# Nanobody design against a Paenibacillus acyl carrier protein

The target is an acyl carrier protein from Paenibacillus.

Target sequence: MDPSQQIRELIIEVTKLEQDTPFSPDLPLSELGLHSMRVVELIVKLETAFDIEISDDVTVEDFQTLQHIISLVEGILNE

Starting nanobody, numbered sequentially along the chain: QVQLQESGGGLVQAGGSLRLSCAASGSDFDNYASGWYRQAPGKQRELVAAILGKIGTIYANSVKGRFTISRDNAANTVYLQMNSLKPEDTAVYYCNVLERTSSGDIDVYWGQGTQVTVSS

Predicted structure:
Amino acid sequence: MDPSQQIRELIIEVTKLEQDTPFSPDLPLSELGLHSMRVVELIVKLETAFDIEISDDVTVEDFQTLQHIISLVEGILNE
Amino acid sequence: QVQLQESGGGLVQAGGSLRLSCAASGSDFDNYASGWYRQAPGKQRELVAAILGKIGTIYANSVKGRFTISRDNAANTVYLQMNSLKPEDTAVYYCNVLERTSSGDIDVYWGQGTQVTVSS
Repeated sequence: MDPSQQIRELIIEVTKLEQDTPFSPDLPLSELGLHSMRVVELIVKLETAFDIEISDDVTVEDFQTLQHIISLVEGILNE
Repeated sequence: QVQLQESGGGLVQAGGSLRLSCAASGSDFDNYASGWYRQAPGKQRELVAAILGKIGTIYANSVKGRFTISRDNAANTVYLQMNSLKPEDTAVYYCNVLERTSSGDIDVYWGQGTQVTVSS
């Protein structure tokens, strides 16, 4: 499965948006309702879905947009 | 069911330090994540720091380098060491625990909160 589509679906799930809600990869996810309170939940779902460990020293800003999250996950998967 | 109790808050001068504790009871810390959040008056609760269920940590950018989260699994306790405190760190601090259910759902348990006040 395409990682970007899978990540998009997880964001929609955590923010409780309707399935297939469109948004730009550059849109600040806080504008969709992904406040920092939900970021840890998203991380747990990402680690499970991709069987990865987000073990680097990260900040909330690393999860600011879909593109940031794609880059983070793909970076880990290409190790 | 998990019950969480925060402690260690108080009044401190800017530049000072505090250490918060979050003791869990009712179940073991065998869940996916635990963390510290804060809420200032009129603002939404925000992530300060979390320990992920594996080896990772995450910090809000505004506290990175000043705050350190740690966990003592034997004591079922999560700590937040807060150094170089600023007036903008003034808030009620809450701990939480995220527990993954067998169905893949996530249950969230919150503490009652402890006040941190940083005077200039």

All structures and binding changes here are computed predictions, not laboratory measurements.

## CDR2 and the target's short strand

The first candidate, K54G+I58V+Y59S, ranks far better than the starting design and becomes the template. The binder's Val58 keeps isoleucine's contacts with target Val58, Thr59 and Val60, and trades Phe63 for Ile43. Ser59 retains the backbone hydrogen bond to target Val60 and adds one to target Val58, while binder position 54 still only grazes target Glu53.

Nearby, the binder's Thr57 gains hydrogen bonds to target Asp56 and Asp57, and its Leu52 reaches target Ile54, although its Lys64 loses a salt bridge to Asp57. Smaller side chains may let CDR2 pair more closely with the target's strand, but no single edit can take the credit.

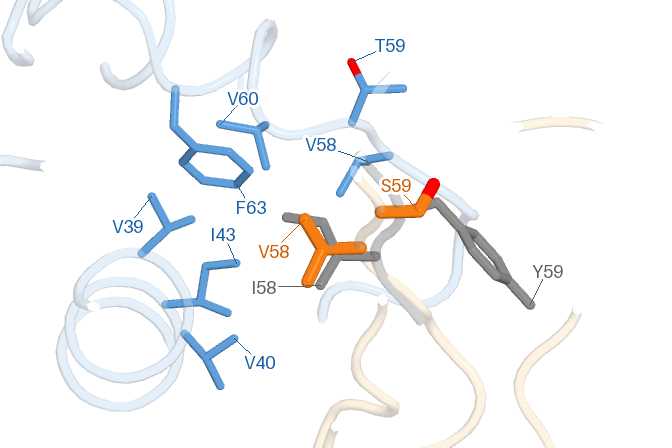
I58V and Y59S near target Ile43, Val58, Thr59 and Val60, with old side chains gray, new ones orange and target residues blue. Dashes in these pictures mark polar contacts in a single prediction; the discussion ignores those that don't recur across predictions.

A33G+G56A+T57R+L98R is predicted to destabilize the complex greatly, so the template stays. Arg57 forms salt bridges with target Glu47 and Asp56, but threonine's backbone pairing with target Asp56 and Val58 is gone. Arg98 leaves target Val40 and Glu41 for Met37, and Gly33 and Ala56 make no lasting contact. The whole binder shifts, pulling framework Tyr37 and Arg45 off target Met37. The new salt bridges apparently cannot repay the lost pairing and packing.

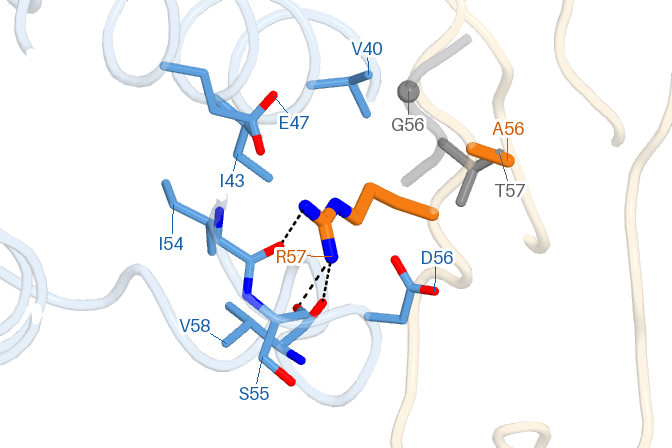
T57R and G56A near target Ile43, Glu47, Ile54 and Asp56, with the old binder laid onto the new pose.

## CDR3 and the target helix

G54P+L98Q+R100S also ranks far worse and is dropped. In CDR3, Gln98 holds on to target Val40 but loses leucine's contact with Glu41. Ser100 is too short to reproduce arginine's contact with target Val44 and hydrogen bond to Thr48. Pro54 does settle against target Glu53, but the thinner coverage of the helix probably outweighs that.

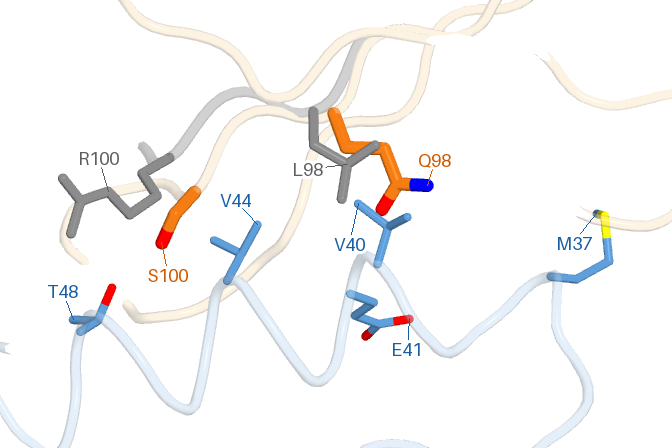
L98Q and R100S beside target Val40, Glu41, Val44 and Thr48.

The calculation favors F29V+G53R+L98F+I106Y, which becomes the template. Phe98 extends leucine's footprint on target Val40 and Glu41 to include Val44. Tyr106 stays against Val44, as isoleucine did, and adds a hydrogen bond to Glu41. Aromatic rings plausibly suit this helix face because they cover exposed valines, and tyrosine can also satisfy the neighboring acid.

In CDR2, Arg53 forms a salt bridge with target Glu53 where glycine only brushed Glu47, while the binder's Ile55 loosens from target Ser55. Binder position 29 has no steady contact before or after. The gain belongs to the edits as a set.

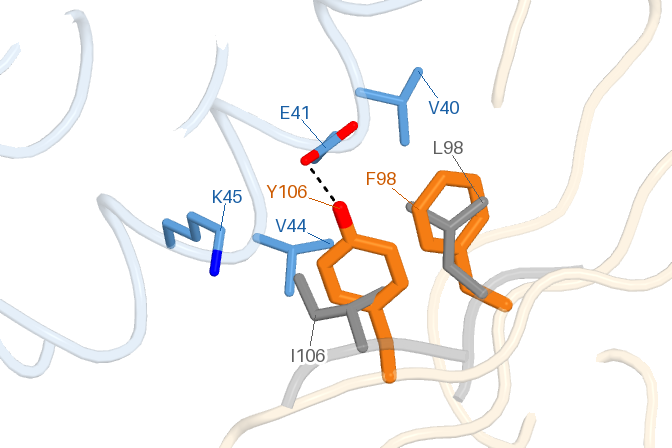
L98F and I106Y beside target Val40, Glu41, Val44 and Lys45.

I55H+G56Y+V58Q+F98M is strongly disfavored and is not kept. The model cannot place this candidate reliably, so its new contacts are unknown. In the template, binder Ile55 and Gly56 skim the target's loop, Val58 rests among target Ile43, Val58 and Val60, and Phe98 covers the helix. Several surfaces change at once, leaving the cause open.

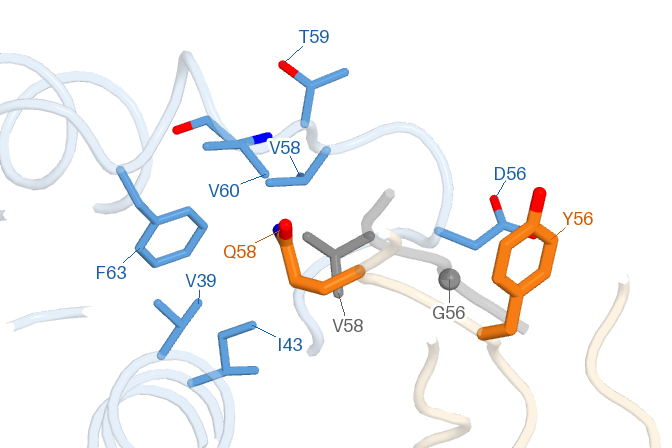
V58Q and G56Y near target Ile43, Asp56, Val58 and Val60.

E99R alone is predicted to stabilize the complex and joins the template. Neither glutamate nor arginine at this CDR3 position makes steady contact with the target. What changes is the binder's Arg53, which now lies against target Glu47 and hydrogen-bonds to its backbone. The target is acidic, so replacing a negative charge with a positive one may help at a distance, though the contacts do not establish this.

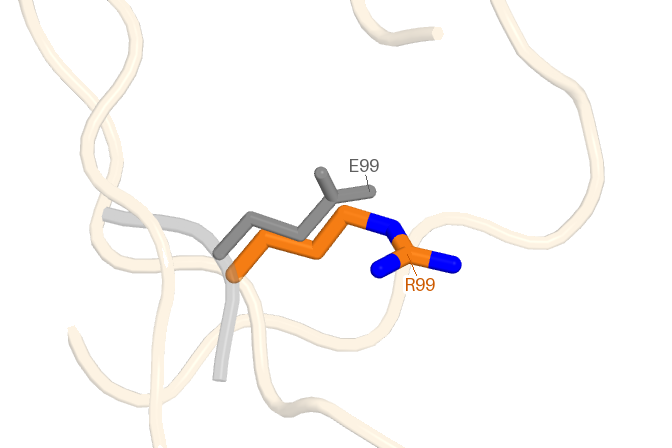
E99R, with no target residue close enough to be drawn.

## The CDR2 strand and neighboring CDR1

Y32N+A33P+S59Y ranks worse, and the template is unchanged. In CDR1, Asn32 loses tyrosine's contact with target Val44, while Pro33 presses on that valine more than alanine did. Tyr59 keeps serine's backbone bonds to target Val58 and Val60, so the pairing there can accommodate a large residue. Elsewhere, binder Arg53 lets go of target Glu47, and binder Gly56 loses its backbone bond to target Ile54. These losses may explain the decline, but they cannot be traced to one edit.

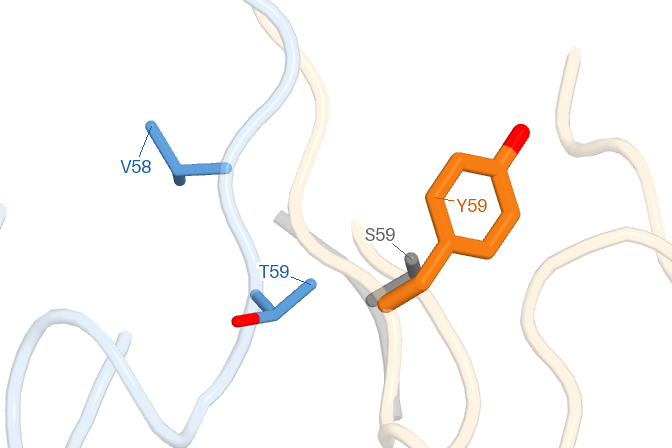
S59Y beside target Val58 and Thr59.

With T57S, the ranking is essentially unchanged, and the template keeps threonine. Serine preserves the backbone bonds to target Asp56 and Val58 and the hydrogen bond to Asp57. Threonine's methyl group therefore seems to contribute little.

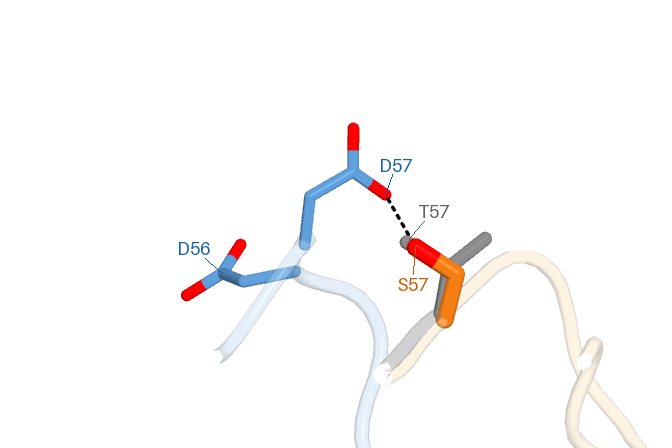
T57S beside target Asp56 and Asp57.

V58Q by itself is predicted to destabilize the complex severely and is discarded. No dependable pose emerges. The binder's valine sits against target Ile43, Val58, Thr59 and Val60, a largely nonpolar patch where a longer side chain ending in an amide would probably lack both room and hydrogen-bond partners. This edit could alone account for the poor ranking of the earlier combination that contained it.

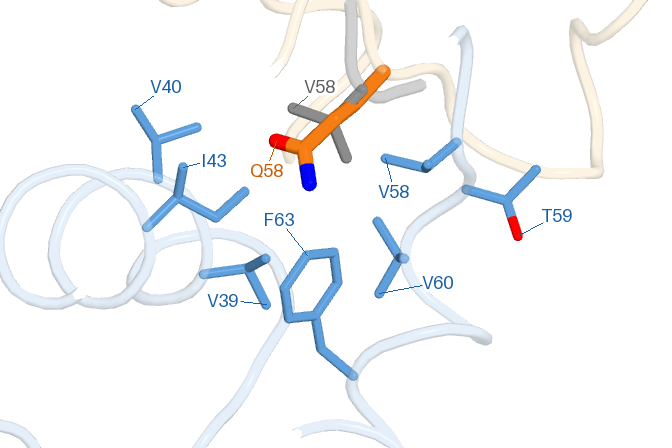
V58Q near target Ile43, Val58, Thr59 and Val60, with the variant laid onto the template's pose.

## The helix face around target Val40 and Val44

A50F+F98K+G104H ranks far below the template and is set aside. Its placement is too uncertain to read contacts from. The edits put a bulky ring where Ala50 meets target Val40, a charge where Phe98 covers Val40, Glu41 and Val44, and a side chain where Gly104 just reaches Thr48. Crowding and lost nonpolar coverage are both plausible causes.

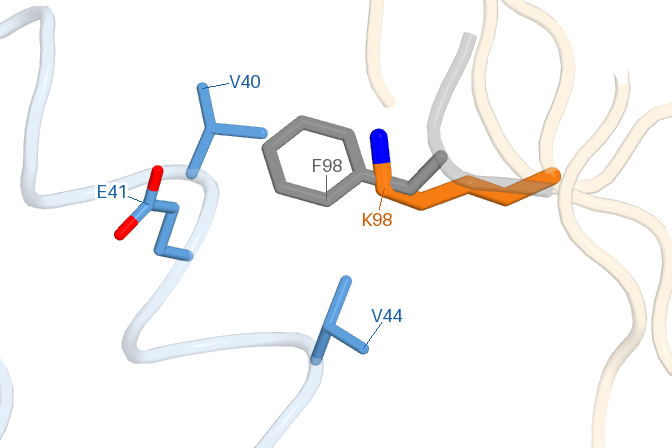
F98K beside target Val40, Glu41 and Val44.

The calculation likewise strongly disfavors A33D+S59N+Y106N, which is not carried forward. Again the binder finds no reliable position. Asp33 would bring a negative charge close to target Val40 and Val44, and Asn106 is probably too small to span Glu41, Val44 and Lys45 as tyrosine does. Whether Asn59 could keep serine's backbone pairing is unknown.

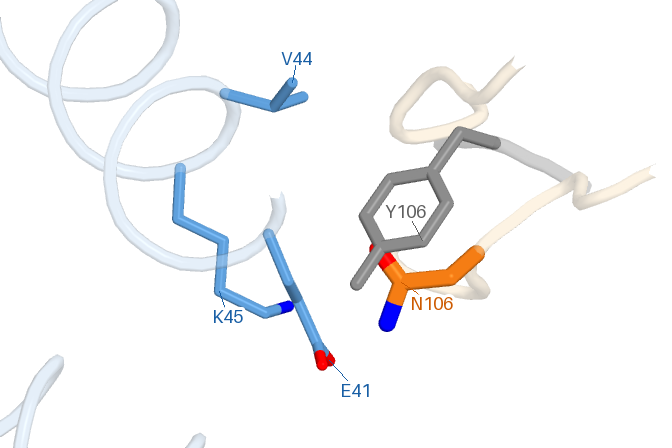
Y106N near target Glu41, Val44 and Lys45, with the variant laid onto the template's pose.

The single edit A50V ranks far worse, so alanine stays. Valine still touches target Val40, but contacts disappear across the interface: binder Arg45 with target Met37, binder Arg53 with target Glu47, and binder Val58 with target Thr59. The likely reading is that alanine already fills the space, and even a modestly larger side chain props the surfaces apart.

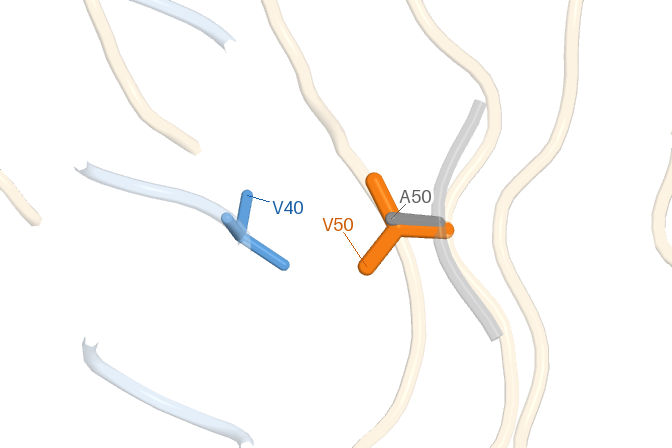
A50V beside target Val40.

Y32F+G54Q+S59Y+Y106I is predicted to destabilize the complex substantially and is left behind. Phe32 keeps tyrosine's contact with target Val44, and Gln54 makes fuller contact with target Glu53 than glycine did. However, Ile106 retains only Val44, giving up Lys45 and the hydrogen bond to Glu41. Tyr59 here loses the backbone bonds to target Val58 and Val60, and binder Arg53 loses its bonds to the backbone of target Glu47 and Ile52. Since Tyr59 kept its pairing in an earlier candidate, that loss probably reflects the combination.

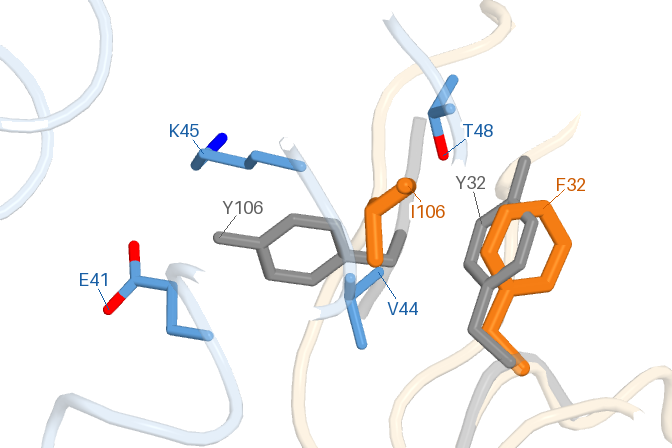
Y106I and Y32F near target Glu41, Val44, Lys45 and Thr48.

## CDR2 along the target's loop and strand

Y32T+T57N+V58W+S59F is heavily disfavored, leaving the template in place. The prediction gives no trustworthy arrangement. Binder residues 57 to 59, which pair with the target's strand, all change, and CDR1 loses the ring that rests on target Val44. Tryptophan may well be too large for valine's place beside target Ile43 and Val60, but its effect is not isolated.

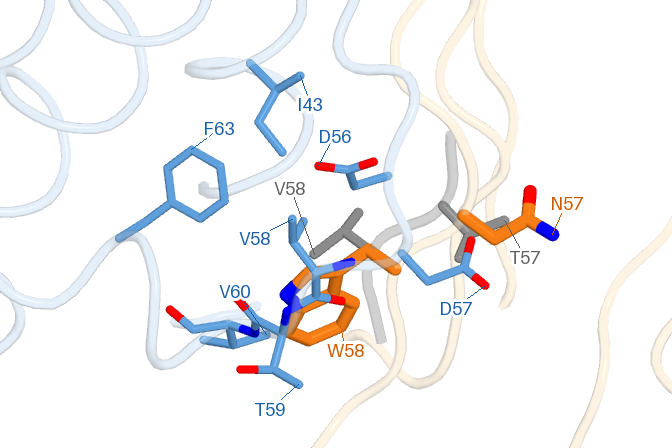
V58W and T57N near target Ile43, Asp56, Asp57 and Val60, with the variant laid onto the template's pose.

Y32L+A50M+G56W+V58L ranks far worse and is not adopted. It too lacks a credible pose. Leu32 removes the ring over target Val44, and the other edits add bulk at close-fitting sites: Ala50 on target Val40, Gly56 alongside target Ile54, and binder Val58 on the nonpolar patch. Given the A50V result, methionine is a likely contributor, and this candidate says little about Leu58 on its own.

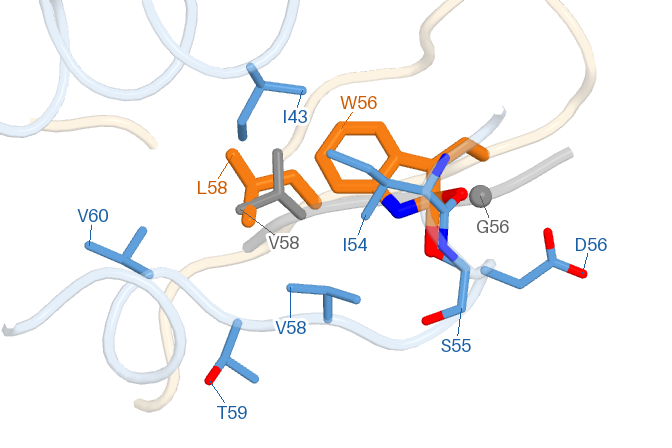
G56W and V58L near target Ile43, Ile54, Asp56 and Val60.

G56Y alone is predicted to destabilize the complex sharply, so glycine stays. Tyrosine hydrogen-bonds to target Glu47 and lies against Glu47, Ile54 and Asp56, and the binder's Tyr32 also gains a bond to Glu47. Yet glycine's backbone bond to target Ile54 disappears, binder Leu52 loses contact with Ile54, and binder Arg53 leaves Glu47 for the Ile54 backbone. The ring seems to make its contacts by disrupting a better arrangement. Every candidate that replaces Gly56 ranks far worse, consistent with a need for glycine's small size or backbone flexibility.

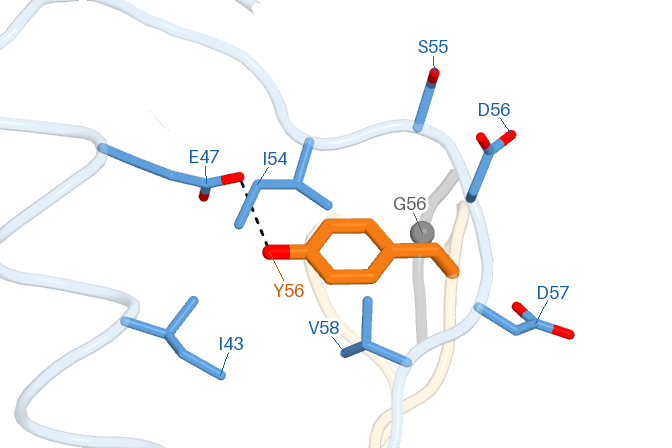
G56Y near target Glu47, Ile54, Ser55 and Asp56.

## What this target wants from a binder

The best design carries F29V+G53R+K54G+I58V+Y59S+L98F+E99R+I106Y. It ranks far better than the start, and its interface is predicted with confidence.

Final sequence: QVQLQESGGGLVQAGGSLRLSCAASGSDVDNYASGWYRQAPGKQRELVAAILRGIGTVSANSVKGRFTISRDNAANTVYLQMNSLKPEDTAVYYCNVFRRTSSGDYDVYWGQGTQVTVSS

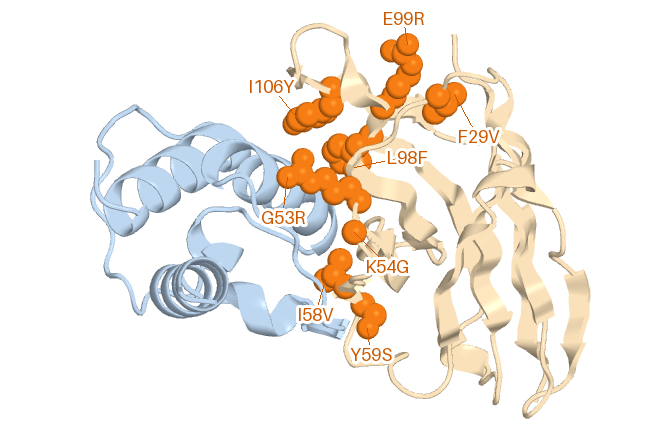
The final complex, with the target pale blue, the binder pale orange and side chains that differ from the start as orange spheres.

Along the target's loop and strand, the predictions favor close backbone pairing: binder Gly56 with target Ile54, Thr57 with target Asp56 and Val58, and Ser59 with target Val58 and Val60. Binder position 57 accepts threonine or serine. Position 58 does best with a compact nonpolar residue, valine here, against target Ile43, Val58 and Val60.

On the helix, they favor a small Ala50 against target Val40, with aromatic Tyr32, Phe98 and Tyr106 around Val44 and the Tyr106 hydroxyl available to Glu41. The evidence for these rings comes from combined edits. Framework Tyr37, Arg45 and Trp110 enclose target Met37, while Leu47 meets target Ser36 and Val40.

Positive charge is favored in particular places. The binder's Arg53 ends up against target Glu53 and in a salt bridge with Glu47, and Arg99 helps without any steady contact.

The predictions argue against added bulk at binder positions 50 and 56 and against glutamine at 58. Less directly, they disfavor polar or charged replacements at 98, smaller residues at 106, and new side-chain contacts gained at the expense of the CDR2 backbone pairing.